User: The target is a SEC7 domain-containing protein from Euteleosteomorpha, possibly just one domain of it, and the binder is a nanobody. Here are the starting sequences.
Target: MSKGILVDHPKELAKFIFCTRTLNWKMLRVYLDERRDVLDELVTLHNFSNQFLPNALRDFFRHIHAPEERGEYLETLITKFSHRFCACNPVLVRDVGLSPDAVYVLCYSLILLSIDLTSPHVKNKMSKREFIRNTRHAAQNISEDFVGHLYDNIYLIGHNWAACVNSLSETTDMNVNLSHHPLWTTFIL
Starting nanobody: QVQLQESGGGLVQPGGSLRLSCAASGDVLHIFVAGWYRQAPGHQRELVAVKISGETAEYTESVKGRFTISRDNARKMVYLQMNSLKPEDTAVYYCNAGIFTGTSRGFDLYEYWGQGTQVTVSS

In silico complex, binder last:
């Protein structure tokens, strides 16, 4: 099989990108914005079945790389993630009352919560009760317990992330994951 | 506090065009959903167009193909391009949006409404 044939096939290109540990995320961003067929195949390579939402989102951004800015490309990525997550978890969608729109709102809220909890300039950190209340303004069908577990996940992992990062940076290629989120690493998804 | 302010309404002849603008001011972090509603005299307020982040825009049947909603989060603007206007399009048009709002305690998601702009289509 020649490399030229693989380059021309979106599914095989997506497999290459998915399996490659180091890619220039800025070049990948430009490429995927132009090649939506490859982006779509990359999304379908993720199996989010039985994954808790924050963990699934972290895995997604490790492979596709969150952009530095909160612009149209980030909106597109979160939207495609949201549809894929719902497609992978139909029982959870039915039981919790999720939709791709609700998952989008939850994901954006998790990104903002991560920034809120880690920023030294935020004097009054958002409490678990405030997060539950505010998140349920747009997603009233979702239980307080489910939203509370979302908060706990971000709080606990973000709180311990520096220790994990230091350990990984000294001994493994996992530093690649941290370099994939330069502006957004402060919220540690 | 976030406020929505519409502009671009006015008097236009049948077949004409108008572009409505809706400016979001205040602590706007992200406009997640935006829409346009209209209310003609003696009628209930009705949805005209809605745009949710990352989704294809949706329109009520009577405006489909003539109206286009768009949103620019960098500029905190929502637009409604109205082409091939008909007398039955005469109404007050309201901007509506769900917005991630910055607060002293972090953020929240609120629904906001503009005060409306009059569109009149007549000979």
How does the starting design sit?

Advisor: Structures and outcomes alike are computed here; nothing has been measured. Residues are numbered sequentially along each chain, not by an antibody scheme. The nanobody covers a mostly helical surface with a greasy center and charged edges. In CDR3, F107 reaches the target's S109, L112, L113, M126 and F131, while F100 lies against V105, Y108, S109 and L112. R105 forms a salt bridge with the target's E130, and D108 hydrogen-bonds to its H137. On the other side, CDR1 places F32 beside the target's D101, Y104 and V105, and CDR2 lies near E75, T79, H83 and D101. Framework residue R71 adds a salt bridge to the target's E75. This is the first incumbent.

User: Take F107→W. What does the larger aromatic do?

Advisor: F107 fills the greasy patch formed by the target's L112, L113, M126 and F131, and its backbone hydrogen-bonds to N134. By the score, W107 is far inferior to the incumbent, and the model no longer settles on a reliable placement. Tryptophan is also aromatic but bulkier, so it probably doesn't fit the space that phenylalanine occupies.

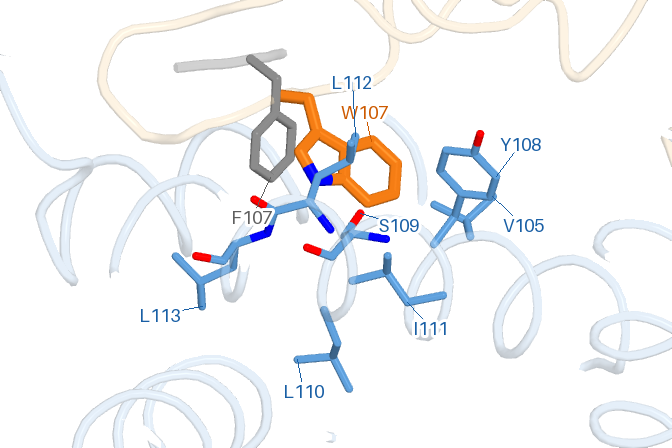
Close-up of F107→W laid onto the earlier design's pose, with the old side chain gray, the new one orange and target residues, including Y108, S109, L112 and L113, blue. These views use one predicted model apiece and draw its polar contacts as dashes; the description keeps to bonds found in a majority of the models.

User: And F107→L, which is smaller but still greasy?

Advisor: The same contacts are at stake: the target's S109, L112, L113, M126 and F131. The calculation strongly disfavors L107 against the incumbent, F107, and gives no dependable binding arrangement. Leucine is hydrophobic but has no aromatic ring, which suggests that greasiness alone doesn't satisfy this patch.

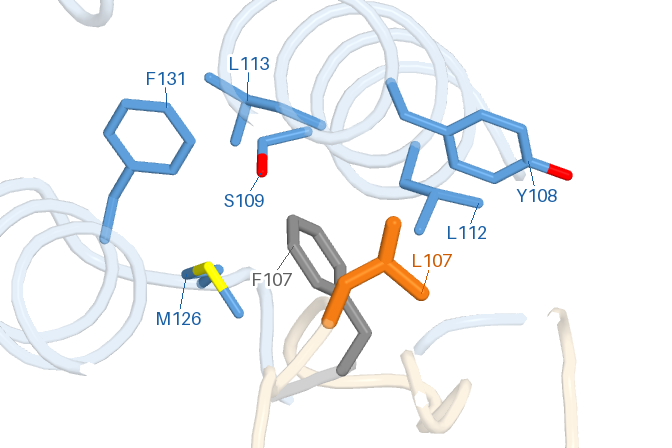
Close-up of F107→L laid onto the earlier design's pose, with target residues Y108, S109, L112, L113, M126 and F131.

User: What about a CDR1 and CDR2 pair, F32→L with S53→P?

Advisor: F32 lies against the target's D101, Y104 and V105. S53 hydrogen-bonds to E75, touches Y104 and uses its backbone to hydrogen-bond to T79. Predicted affinity falls sharply relative to the incumbent, and no trustworthy pose remains. Proline has no backbone NH and leucine no ring, so either could plausibly do harm; the pair can't say which does.

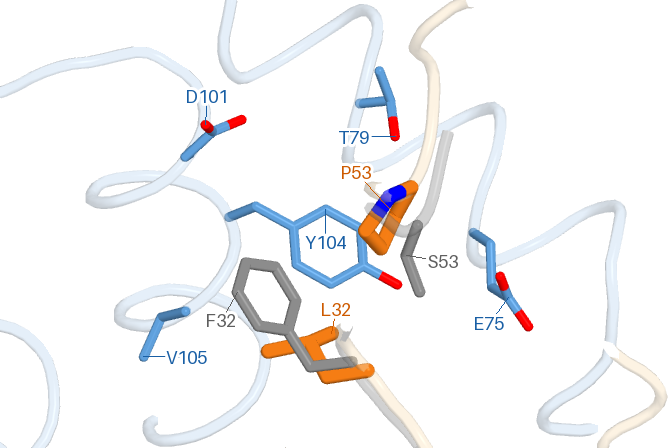
Close-up of F32→L and S53→P laid onto the earlier design's pose, with target residues E75, T79, D101, Y104 and V105.

User: Now S53→L together with D108→Y?

Advisor: S53 has the contacts just described, and D108 touches the target's N134 and hydrogen-bonds to H137. The modelled interface deteriorates badly against the incumbent, with neither new residue placed reliably. Leucine can't replace serine's side-chain hydrogen bond, and tyrosine is much larger than aspartate and lacks its charge. How the blame divides is unknown.

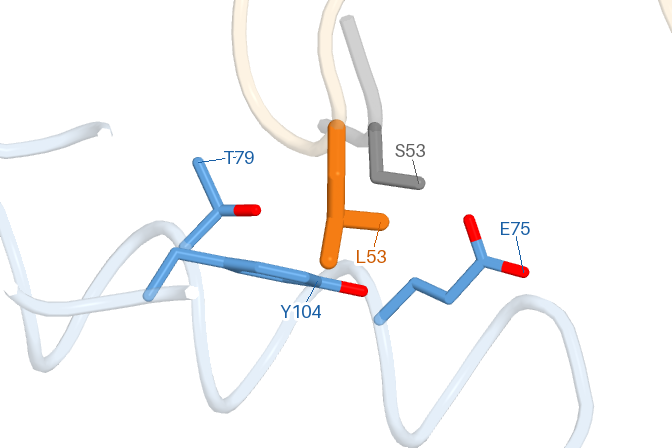
Close-up of S53→L laid onto the earlier design's pose, with target residues E75, T79 and Y104.

User: Suppose two charged residues become greasy: E55→L and R105→L.

Advisor: E55 hydrogen-bonds to the target's H83, though it also sits near D101, which has the same charge. R105 pairs with the oppositely charged E130. This double replacement is expected to hurt a great deal compared with the incumbent, and the predicted complex loses its definition. Leucine can make neither the hydrogen bond nor the salt bridge, a likely handicap at this polar rim, but the two losses aren't separated.

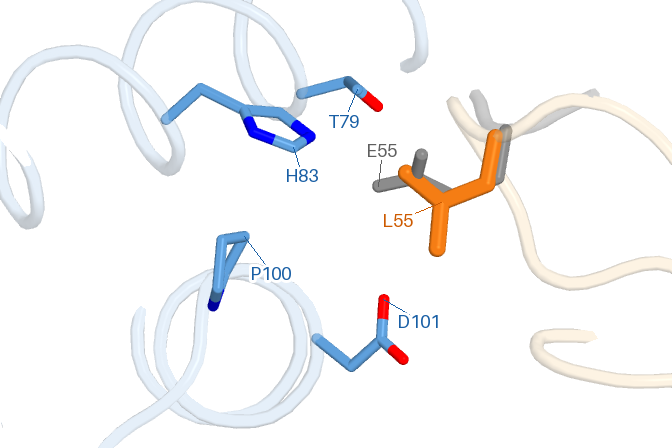
Close-up of E55→L laid onto the earlier design's pose, with target residues T79, H83, P100 and D101.

User: Back to the center, with F107→I.

Advisor: F107 still holds its place among the target's L112, L113, M126 and F131. I107 is much inferior to the incumbent by the score, again without a settled pose. Isoleucine, like leucine, is greasy but not aromatic, so the missing ring is the likeliest explanation.

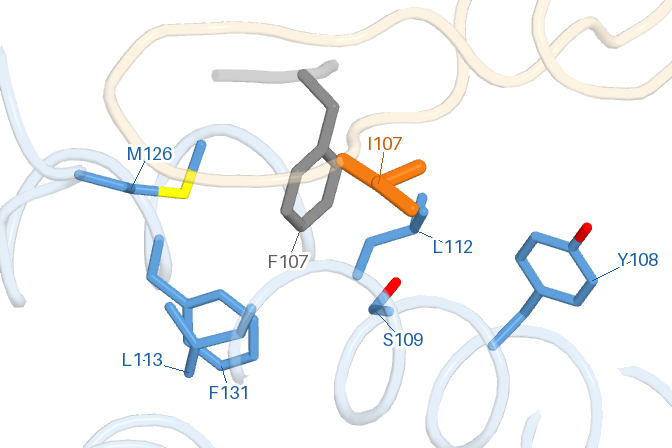
Close-up of F107→I laid onto the earlier design's pose, with target residues Y108, S109, L112, L113, M126 and F131.

User: How about I52→N with G106→R?

Advisor: I52 rests against the target's D101. G106, next to F107, only grazes D116 and M126. Against the incumbent, the pair is heavily disfavored by the calculation, and the binding mode becomes uncertain. Arginine puts a long side chain where glycine has none, so crowding is possible, but I52→N may contribute too.

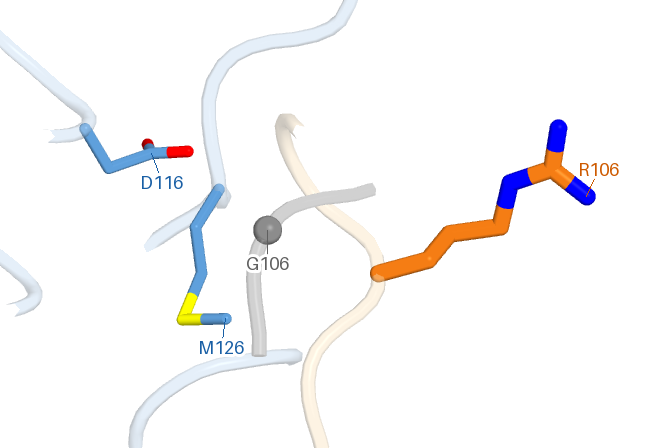
Close-up of G106→R laid onto the earlier design's pose, with target residues D116 and M126.

User: Next, L29→F and D108→G.

Advisor: L29 lies on the target's L112, and D108 contacts N134 and H137. Predicted affinity drops steeply from the incumbent's, and the model finds no firm arrangement. Glycine has no side chain to keep D108's hydrogen bond to H137, and phenylalanine is bulkier than leucine. Either could matter.

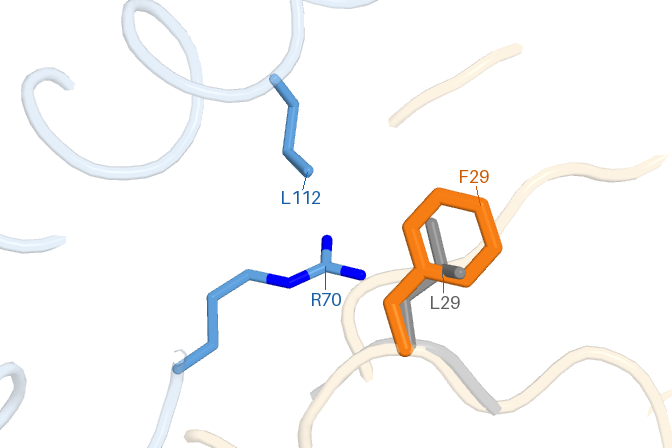
Close-up of L29→F laid onto the earlier design's pose, with target residues R70 and L112.

User: Does F107→L fare differently alongside S53→N?

Advisor: S53 touches the target's E75, T79 and Y104, while F107 occupies the greasy center. The modelled interface is again far worse than the incumbent's, with no dependable placement. F107→L alone is already strongly disfavored, so its missing ring may account for much of this; what S53→N adds can't be read out.

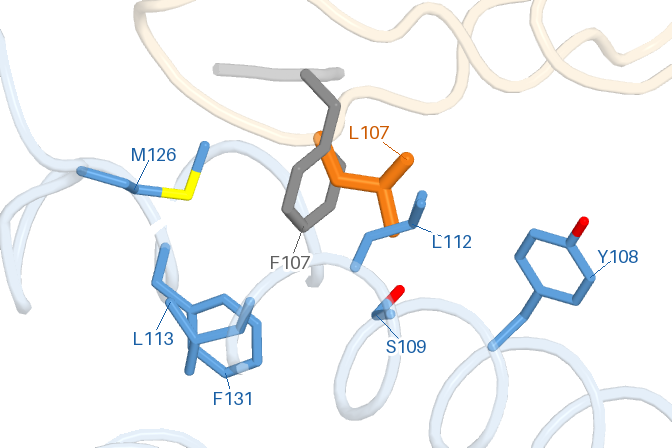
Close-up of F107→L laid onto the earlier design's pose, with target residues Y108, S109, L112, L113, M126 and F131.

User: And E55→R with F107→N?

Advisor: E55 hydrogen-bonds to the target's H83 near D101, and F107 sits in its usual greasy surroundings. This design is far inferior to the incumbent by the score, and its pose can't be trusted. Asparagine is polar and not aromatic, a poor match for L112, L113 and F131. Arginine's charge might have suited D101, but the pair doesn't show its separate effect.

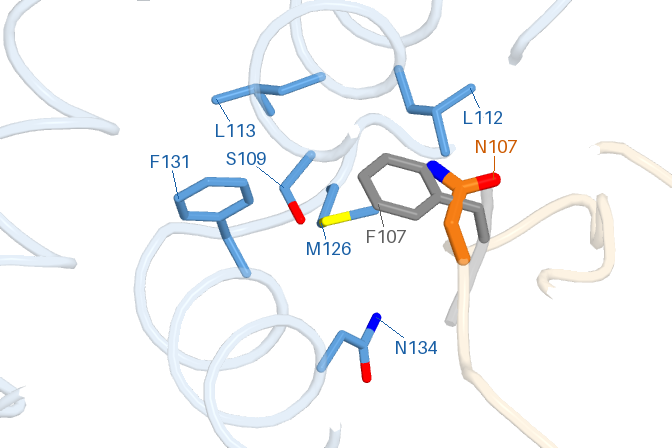
Close-up of F107→N, with target residues S109, L112, L113, M126, F131 and N134.

User: Now a tiny change in CDR2: G54→A.

Advisor: G54 makes only slight contact with the target's E75 and T79. The replacement is expected to help greatly, so A54 is carried forward in a new incumbent. A54 now rests against E75. Elsewhere, H30 gains a hydrogen bond to the target's Y108, F32 shifts from D101 and Y104 toward A138, and E55 loses its hydrogen bond to H83. Alanine adds a small contact surface and is less flexible than glycine, which may steady the loop, though the contacts alone don't explain so large a gain.

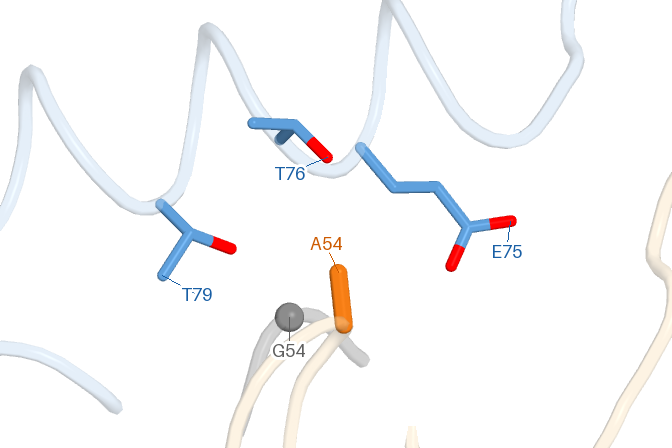
Close-up of G54→A, with target residues E75, T76 and T79.

User: On that incumbent, what does G106→T do?

Advisor: G106 just brushes the target's D116. T106 is strongly disfavored by the calculation, and the complex loses its defined pose, so the incumbent keeps G106. Threonine is modest in size but still adds a side chain; the likely inference is that this spot has little room for one or needs glycine's flexibility.

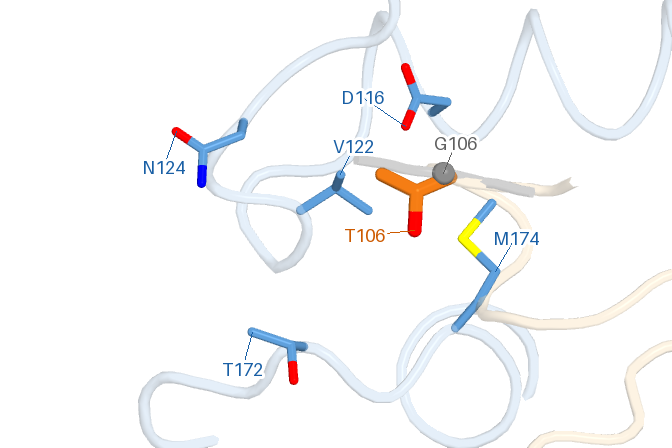
Close-up of G106→T laid onto the earlier design's pose, with target residues D116, V122, N124, T172 and M174.

User: Then L29→I plus R105→S?

Advisor: L29 touches the target's L112. R105 now contacts N124 and E130, keeps its salt bridge to E130, and hydrogen-bonds to the backbone of K125, while its own backbone bonds with that of M126. The modelled interface improves clearly, and both replacements join the incumbent. I29 keeps L112 and adds W184. S105 keeps N124, the backbone bond to M126 and a hydrogen bond to E130. Serine is short but polar, so it can plausibly hold E130 without a full charge; the pair doesn't reveal which change helps.

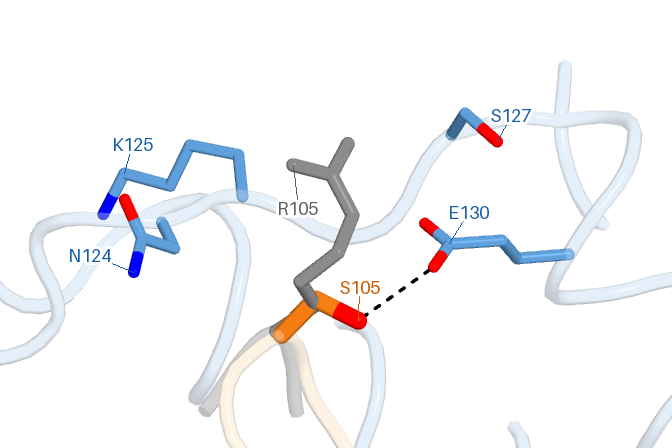
Close-up of R105→S, with target residues N124, K125, S127 and E130.

User: What of I52→K with G102→S?

Advisor: I52 lies against the target's D101, and G102 has no steady target contact. Predicted affinity rises plainly, so K52 and S102 enter the incumbent. K52 still lies against D101, while the backbones of S53 and E55 each gain a hydrogen bond to that residue. Lysine's positive charge suits acidic D101 better than isoleucine does, a reasonable inference, though S102, still without steady contact, arrives at the same time.

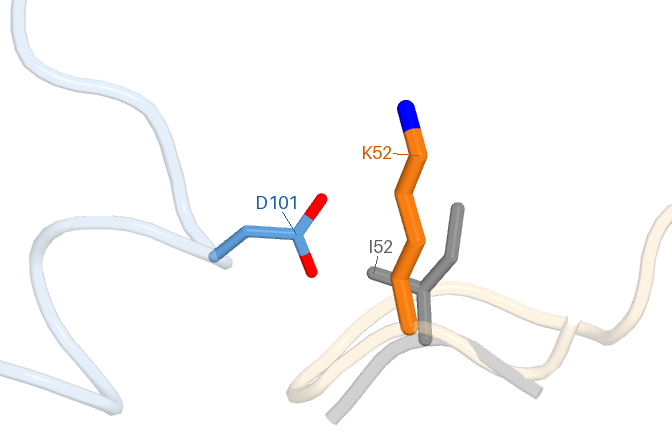
Close-up of I52→K, with target residue D101.

User: Try both CDR3 aromatics: F100→W and F107→L.

Advisor: F100 covers the target's V105, Y108, S109 and L112; F107 touches S109, L112, M126 and F131. Against the incumbent, the outcome is far worse, and the model can't place the pair reliably. L107 again lacks the ring, which probably weighs heavily, while the effect of the larger W100 stays hidden.

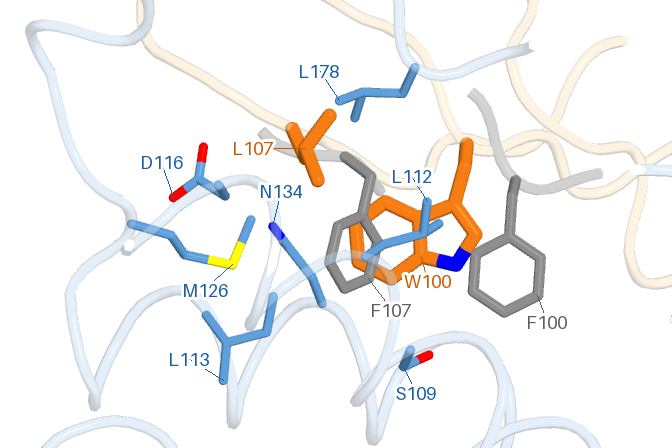
Close-up of F107→L and F100→W, with target residues including S109, L112, L113, M126 and N134.

User: And A54→R with F107→Y?

Advisor: A54 now touches the target's T79 and P100, and its backbone hydrogen-bonds to H83 and D101. F107 keeps its greasy contacts. The double replacement is much inferior by the score, and the incumbent stands. Some contacts look attractive: K52 forms a salt bridge with D101, and Y107 hydrogen-bonds to the backbone of S109. But Y107 no longer touches F131, and S53 and E55 lose their backbone bonds to D101. Tyrosine's polar hydroxyl may suit the greasy patch poorly, and arginine is far bulkier than alanine; their shares are unresolved.

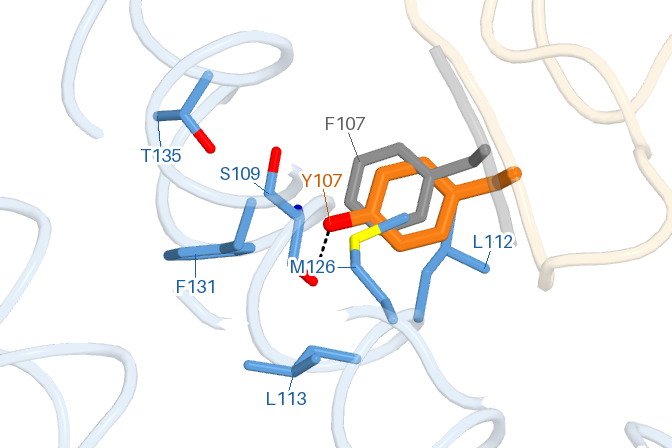
Close-up of F107→Y, with target residues S109, L112, L113, M126, F131 and T135.

User: What does F32→L do by itself?

Advisor: F32 now lies against the target's V105 and A138. Predicted affinity falls steeply from the incumbent's, and no firm pose survives. Since leucine is greasy too, the likely loss is the broad aromatic ring. Here F32→L stands alone, so the penalty belongs to it.

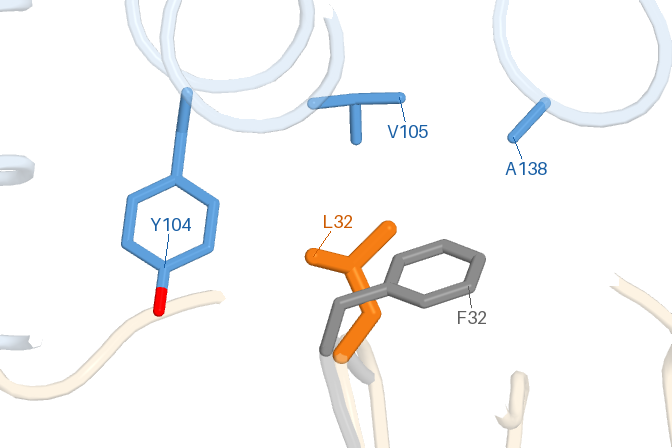
Close-up of F32→L laid onto the earlier design's pose, with target residues Y104, V105 and A138.

User: And S105→G?

Advisor: S105 touches the target's N124, hydrogen-bonds to E130 and shares a backbone bond with M126. By the score, G105 is about level with the incumbent, so S105 stays. G105 only skims D116, N124, K125 and M126. Glycine has no side chain to bond with E130, which suggests that this contact adds little to the prediction.

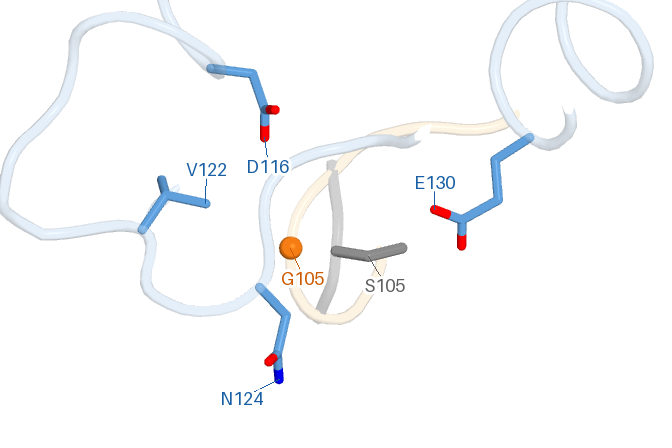
Close-up of S105→G, with target residues D116, V122, N124 and E130.

User: Which design stands at the end, and what does this target want from a binder?

Advisor: The final incumbent carries L29→I, I52→K, G54→A, G102→S and R105→S. It is predicted to be far superior to the starting design, with a confidently modelled interface.
Final nanobody: QVQLQESGGGLVQPGGSLRLSCAASGDVIHIFVAGWYRQAPGHQRELVAVKKSAETAEYTESVKGRFTISRDNARKMVYLQMNSLKPEDTAVYYCNAGIFTSTSSGFDLYEYWGQGTQVTVSS

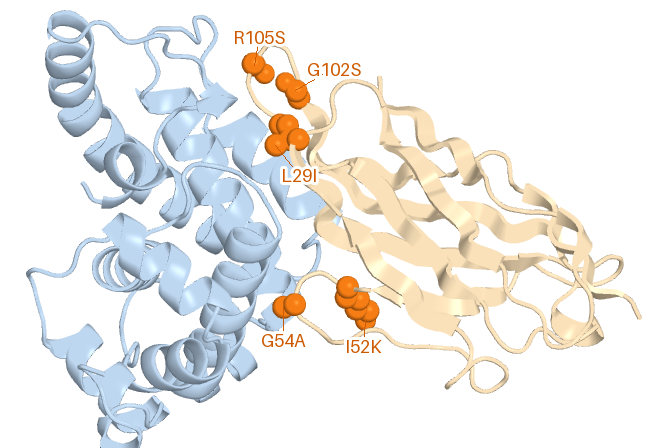
The whole final complex, with the target pale blue, the binder pale orange and the side chains that differ from the start shown as orange spheres.

The predictions favor an aromatic anchor in the target's greasy center, specifically phenylalanine at 107. Tryptophan, leucine and isoleucine each fail there alone, and asparagine and tyrosine fail in pairs. F32 also needs its ring, since leucine alone is heavily penalized. F100 is worth keeping, though its only replacement comes paired with a change at 107.

Position 106 favors glycine: threonine alone is strongly disfavored, and arginine fails in a pair. Position 54 favors small alanine over glycine, and arginine there fares badly, though alongside F107→Y. Near the target's acidic D101, lysine at 52 looks suitable, but its gain is shared with G102→S. Position 105 is tolerant: serine and glycine score alike, so a strong grip on the target's E130 seems unnecessary.

S53, E55 and D108 are best left alone for now. Every replacement there fails, but always with a partner, so their own importance is unsettled. R71 and N73, which both engage the target's E75, are never varied. The main things to avoid are reshaping F107 or F32 and adding a side chain at 106.